# Side-chain substitutions in a minibinder against a bacterial NUDIX hydrolase

Target, a bacterial NUDIX hydrolase: MKDWENSSVHFNFRVAGVAISRGRLLVHRNEKETNWSLPGGRIQPLEFSSDALVREMSEELGAVVTVERTLWVMENLFGYEEGKQVHEICFYYLMKLADDDPLHANDGHFDGDEAGERLIFFWLPLSELATAPFNPDMLKQRLLNIPDGVEVIVANDLK

Starting binder, 63 residues: MEPFIDLDLDPESATLEDLVRLVRRVLAIPGNNDGVSFVRRESLKEAAAVYGPEAVREAYDRV

The predicted pose of the binder on its target:
Amino acid sequence: MKDWENSSVHFNFRVAGVAISRGRLLVHRNEKETNWSLPGGRIQPLEFSSDALVREMSEELGAVVTVERTLWVMENLFGYEEGKQVHEICFYYLMKLADDDPLHANDGHFDGDEAGERLIFFWLPLSELATAPFNPDMLKQRLLNIPDGVEVIVANDLK
Amino acid sequence: MEPFIDLDLDPESATLEDLVRLVRRVLAIPGNNDGVSFVRRESLKEAAAVYGPEAVREAYDRV
Repeated sequence: MKDWENSSVHFNFRVAGVAISRGRLLVHRNEKETNWSLPGGRIQPLEFSSDALVREMSEELGAVVTVERTLWVMENLFGYEEGKQVHEICFYYLMKLADDDPLHANDGHFDGDEAGERLIFFWLPLSELATAPFNPDMLKQRLLNIPDGVEVIVANDLK
Repeated sequence: MEPFIDLDLDPESATLEDLVRLVRRVLAIPGNNDGVSFVRRESLKEAAAVYGPEAVREAYDRV
């Protein structure tokens, strides 16, 4: 029987963005991680989630993006250490770089900027996504068939 | 807002070796979903705010 008094629960409010260019998905990771994920970050208090995405892309990559529409809202429960749990809501937006942005032409890994680490970006071909090391895995099929409307997803990753 | 991991080390006395141990612990958090990946990255950012972004990045490079 777990002792709830030794447990902690964080609430986390995040945003992530989907940018597709030339059949490739913009992804990022820390250089020492193995799996790619969608770029984004924490939504600040009293900050709209779409504004947070614009801010995070500017901070991490120096990129100017526009938010086109909401794709998904994911509610996720997960743990990261014994007794440490997170209740998370993440907004996923379709976002666009300006047509003339030189980032469209980047090949291979390219550098981002984040405090205390080495952040890298990559245009991951959608043709490779199904077998790529990418989180969250459940979004792979959705990313290959971007919805016309908004979907709310719940996930329970607690052990 | 409470950090995901404890940042108990005194910023004025923290050594590079101390920060390497902290970064190694953060990167060793086992991740099997996107949320844990965020916990690792956000913890490095939180550490950078407390101990200095360049000091934590130097420690990161040594892990």

The target's site includes strands carrying His10, Arg14, Arg42, Phe78 and Tyr80, loops around Lys32 and from Glu114 to Arg118, and an acidic helix. All structures and binding effects here are computed, not measured. Each mutant is built on the best design so far, the incumbent, and compared with it.

## Gln4 and His57

With glutamine in place of Phe4 and histidine in place of Arg57, the binder is predicted to engage the target less strongly than the incumbent. Gln4 gives up packing on target His10, Arg42 and Tyr80. His57 still touches target Arg118 but loses arginine's salt bridge to Asp113 and hydrogen bonds to the loop backbone. Either loss could be responsible.

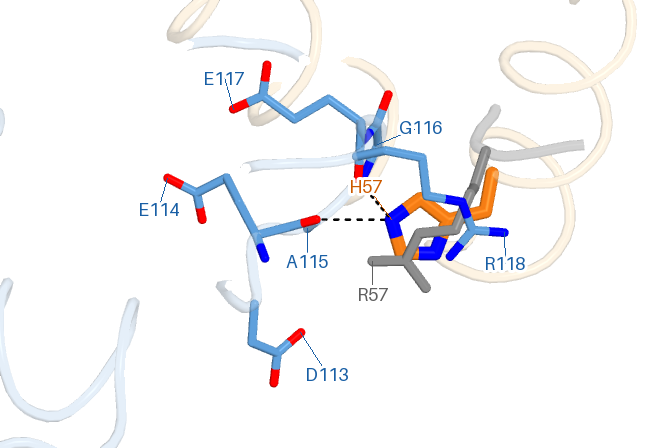
Histidine (orange) in place of binder Arg57 (gray), with target Asp113 to Arg118 (blue). In every panel, a dashed line is a polar contact in that particular model; a bond that most other predictions lack is treated as absent in the text.

## Tyr27 and Val60

Tyrosine in place of Leu27 and valine in place of Tyr60 send predicted binding sharply down. No reliable complex emerges. Both original residues lie against target Lys32, and Tyr60 also hydrogen-bonds to Asn30 and the neighboring backbone, a reach valine probably cannot match.

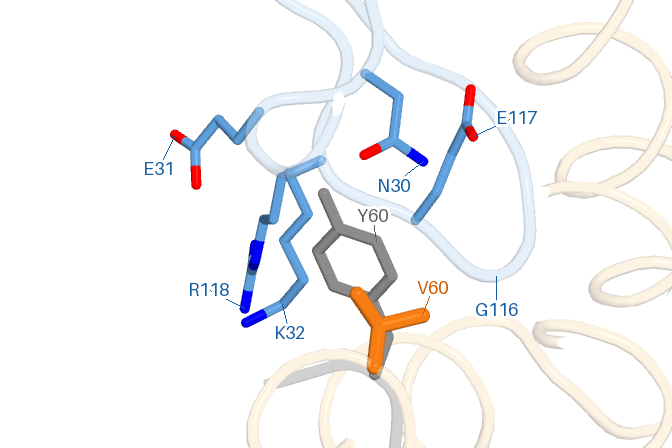
Valine in place of binder Tyr60, overlaid on the incumbent's pose near target Asn30, Lys32 and Arg118.

## Gln33 and Thr63

Given glutamine in place of Asn33 and threonine in place of Val63, the binder is expected to bind far worse. Its placement becomes uncertain. Both original loop residues only graze the target, so their contacts do not explain this.

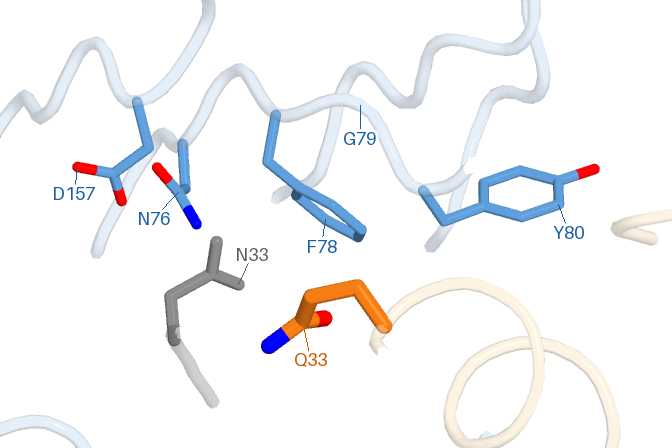
Glutamine in place of binder Asn33, overlaid on the incumbent's pose near target Asn76, Phe78 and Asp157.

## Ser1 and His42

A mutant with serine in place of Met1 and histidine in place of Glu42 should come out far behind the incumbent. It finds no convincing pose. Both original residues contact target Arg42, and histidine lacks the negative charge behind glutamate's salt bridge.

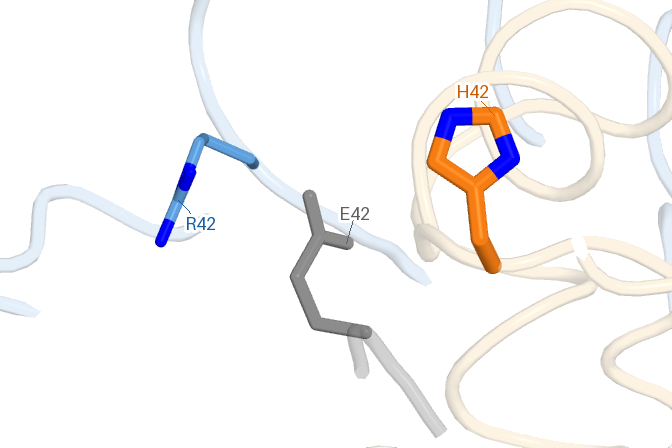
Histidine in place of binder Glu42, overlaid on the incumbent's pose beside target Arg42.

## Tyr57 and Gly61

Tyrosine in place of Arg57 with glycine in place of Asp61 is predicted to be very detrimental to binding. Tyr57 rests on target Gly116 and Glu117 without arginine's polar bonds, and Gly61 drops the salt bridge to target Arg118. Glycine may also loosen the binder's third helix.

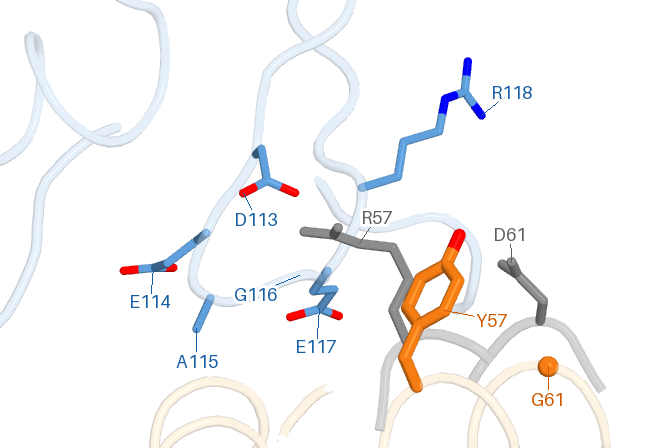
Tyrosine and glycine in place of binder Arg57 and Asp61, with target Asp113 to Arg118.

## Arg45 and Trp56

With arginine in place of Lys45 and tryptophan in place of Val56, modelled engagement is much weaker. No dependable pose results. Lys45 lies against target Glu114 and Val56 against Gly116, where tryptophan may be too bulky.

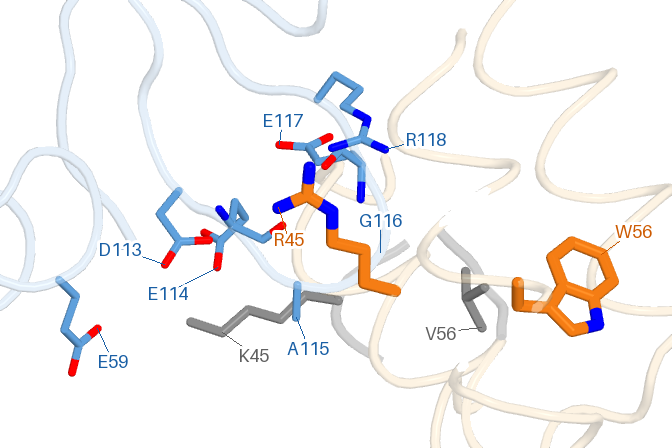
Arginine and tryptophan in place of binder Lys45 and Val56, overlaid on the incumbent's pose near target Glu114 and Gly116.

## Val29 and Phe57

Valine in place of Ile29 and phenylalanine in place of Arg57 bring predicted binding down. Val29 preserves the contact with target Tyr80. Phe57 touches target Arg118 but cannot hydrogen-bond through its ring, making it the likelier cause.

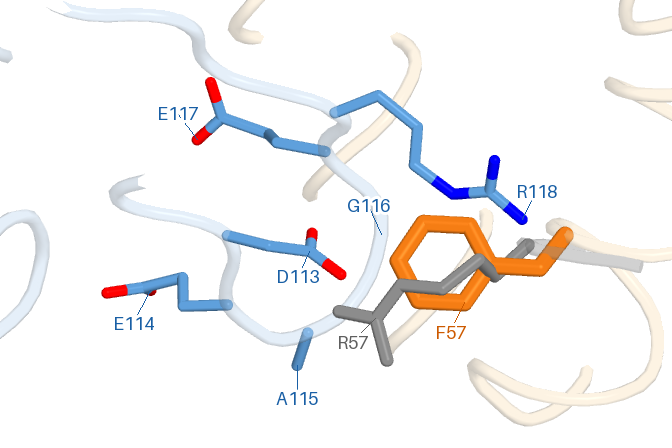
Phenylalanine in place of binder Arg57, with target Asp113 to Arg118.

## Glu39 and Gln57

Given glutamate in place of Val39 and glutamine in place of Arg57, the binder is predicted to bind worse. Position 39 leaves target Phe78 and Tyr80 for polar bonds with His10 and Arg42. Gln57 hydrogen-bonds to the target's Gly116 backbone but loses the Asp113 salt bridge. The new bonds apparently do not cover the losses.

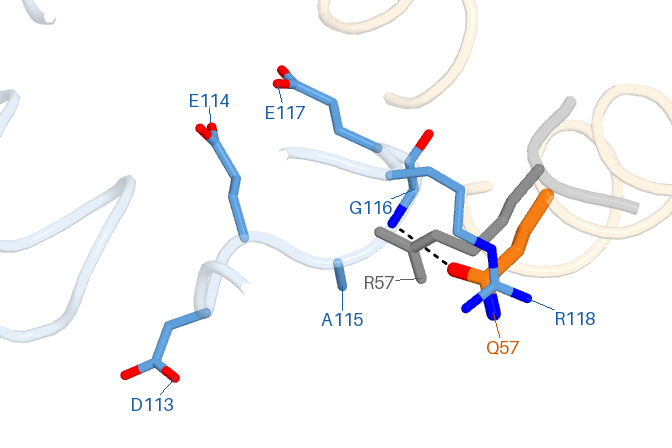
Glutamine in place of binder Arg57, with target Asp113 to Arg118.

## Pro27 and Ala38

Proline in place of Leu27 with alanine in place of Phe38 should finish behind the incumbent. Pro27 loses target Lys32. Phe38, on the second helix, covers target Asn12, Arg14, Gly41 and Arg42, whereas alanine reaches only Arg14. Binder Tyr60 also loses hydrogen bonds to the target backbone.

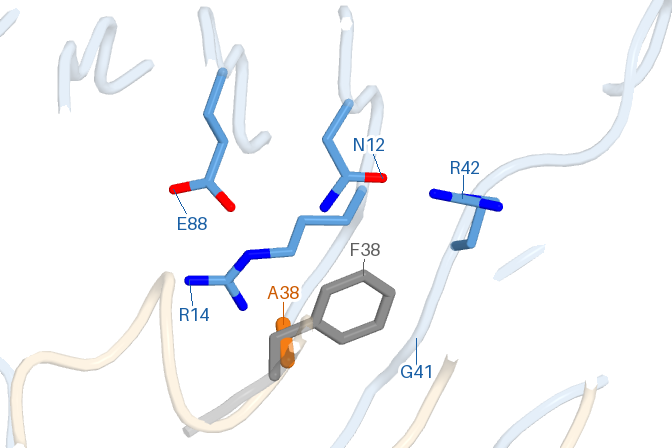
Alanine in place of binder Phe38, with target Asn12, Arg14, Gly41 and Arg42.

## Ala33 and Phe60

Alanine in place of Asn33 with phenylalanine in place of Tyr60 is expected to be highly detrimental. The binder shifts, neither new residue holds a lasting contact, and salt bridges to target Arg14 and Glu81 disappear. The missing tyrosine hydroxyl could matter, but so could Asn33.

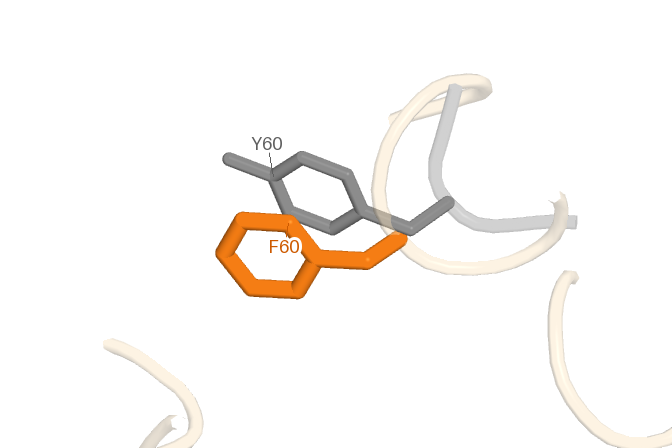
Phenylalanine in place of binder Tyr60, with the old binder overlaid on the new pose and no target residue close enough to draw.

## Met29 and Val40

With methionine in place of Ile29 and valine in place of Arg40, the binder is predicted to engage more strongly than the incumbent. The longer, flexible Met29 reaches target Glu81 as well as Tyr80, and binder Gly31 gains a backbone hydrogen bond to target Asn135. Val40 gives up a salt bridge to target Glu33, which therefore seems dispensable. Neither substitution can be credited alone, and both carry forward in the new incumbent.

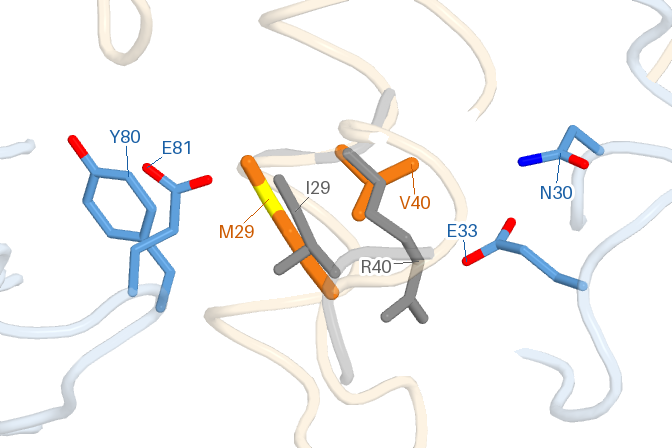
Methionine and valine in place of binder Ile29 and Arg40, with target Asn30, Glu33, Tyr80 and Glu81.

## Leu33 and Ser60

Leucine in place of Asn33 and serine in place of Tyr60 send computed binding far down. The pose is unresolved. Leucine cannot make the hydrogen bond Asn33 now forms with target Asp157, and serine is probably too short to span target Lys32 and Arg118.

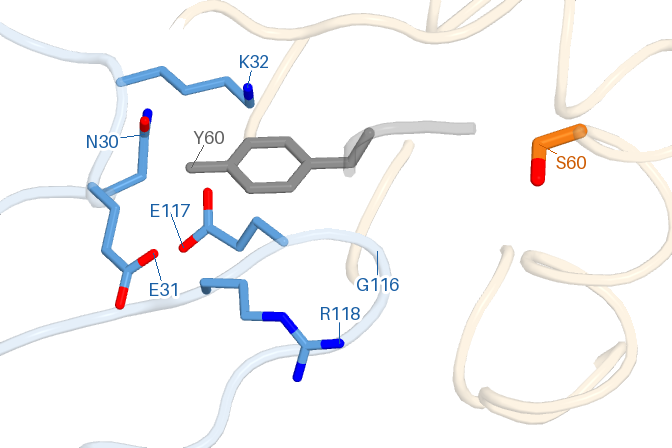
Serine in place of binder Tyr60, overlaid on the incumbent's pose near target Asn30, Lys32 and Arg118.

## Tyr36 and Ala61

Given tyrosine in place of Val36 and alanine in place of Asp61, the binder is expected to bind much worse. Tyr36 keeps target Phe78 and Tyr80 and adds a hydrogen bond to the Gly79 backbone. However, the salt bridge to target Arg118 goes, as do contacts with Asn135. The missing charge or the larger ring could be responsible.

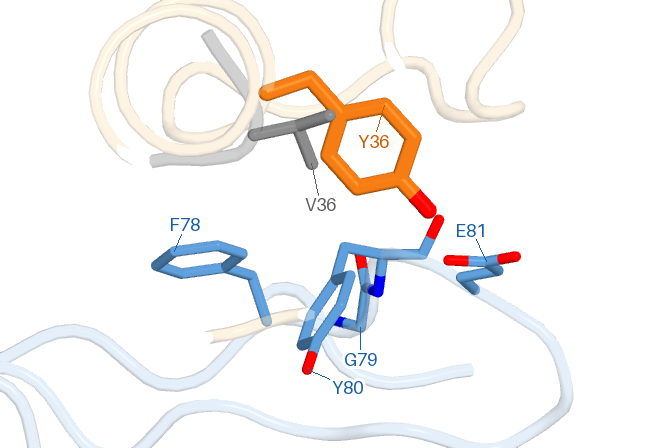
Tyrosine in place of binder Val36, with target Phe78 to Glu81.

## Met4 and Arg45

Methionine in place of Phe4 with arginine in place of Lys45 should come out about level with the incumbent. Met4 retains target His10 and Tyr80, though not Arg42 or Val86, and Arg45 preserves a salt bridge to target Glu114. This tolerance points toward Trp56 as the problem in the earlier Arg45 mutant. The incumbent stays.

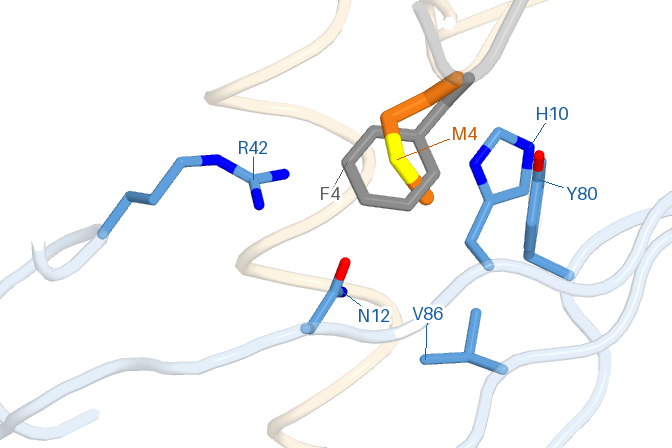
Methionine in place of binder Phe4, with target His10, Arg42, Tyr80 and Val86.

## Met38 and Phe44

Methionine in place of Phe38 with phenylalanine in place of Leu44 is predicted to be beneficial for binding. Met38 touches only target Arg14, while Phe44 packs against target Glu117, which leucine merely brushes. Binder Glu2 and Pro30 gain contacts with target Arg42 and Tyr80, respectively, although Glu42 loses its salt bridge and Tyr60 some hydrogen bonds. This mixed exchange does not clearly explain the gain. Both substitutions carry forward.

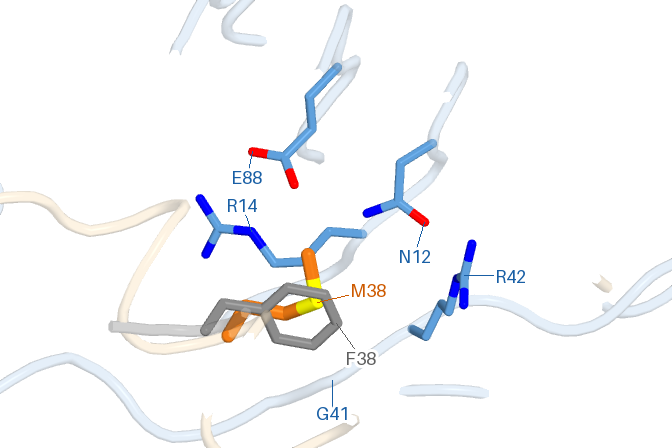
Methionine in place of binder Phe38, with target Asn12, Arg14, Gly41 and Arg42.

## Leu44 and Met61

With leucine in place of Phe44 and methionine in place of Asp61, predicted engagement falls far below the incumbent's. Packing on target Glu117 fades and the salt bridge to Arg118 breaks. Every replacement of Asp61 shares that lost bridge and a steep predicted drop, though none comes alone.

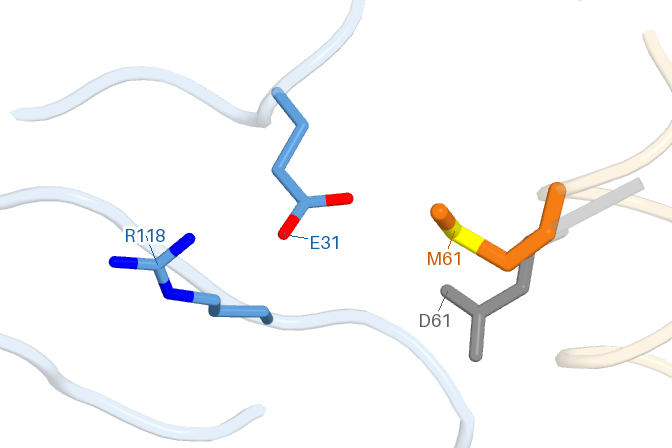
Methionine in place of binder Asp61, with target Glu31 and Arg118.

## Gln1 and Lys27

Glutamine in place of Met1 and lysine in place of Leu27 push predicted binding steeply down. The binder cannot be placed reliably. Met1 now lies across target Arg42, Gln44 and Pro45, where a polar side chain may fit less well, and Lys27 would bring like charge toward target Lys32.

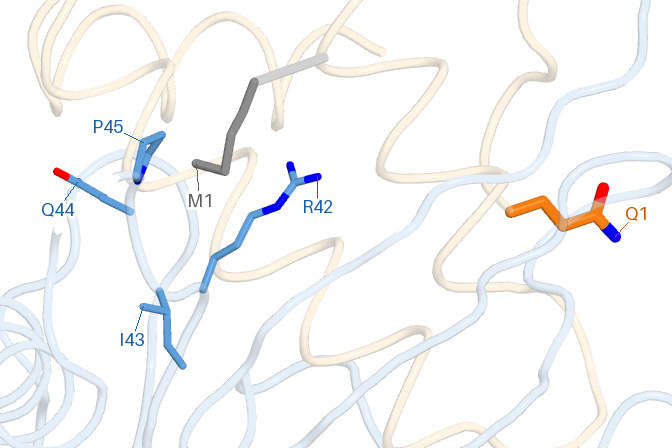
Glutamine in place of binder Met1, overlaid on the incumbent's pose near target Arg42 to Pro45.

## What this target wants

The best design carries Met29, Met38, Val40 and Phe44. It has a confidently modelled interface and is predicted to bind better than the start.

Final binder: MEPFIDLDLDPESATLEDLVRLVRRVLAMPGNNDGVSMVVRESFKEAAAVYGPEAVREAYDRV

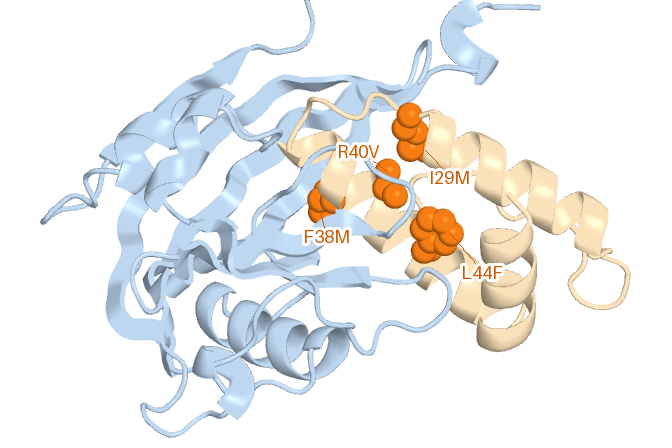
The final complex, with the target pale blue, the binder pale orange and side chains changed from the start as orange spheres.

Because substitutions come in pairs, single-position preferences are inferences. The predictions favor hydrophobic side chains around target Tyr80 and Phe78: phenylalanine or methionine at binder position 4, methionine at 29, and valine at 36 and 39. They also favor keeping binder Met1 against target Arg42 and Leu27 against Lys32, and pairing Met38 with Phe44.

At the target's Glu114 to Arg118 loop, the favored binder residues are Arg57 for backbone hydrogen bonds, Tyr60 for packing and polar contact, and Asp61 for its charge, with a compact residue at 56 and a basic one at 45. Binder Asn33 is worth keeping despite its modest contact, as is Glu42. Asp34, never varied, pairs with target Arg14.

The predictions argue against neutralizing binder position 57 or 61, replacing Tyr60 or Asn33, adding bulk at 36 or 56, and making positions 1, 4 or 27 polar.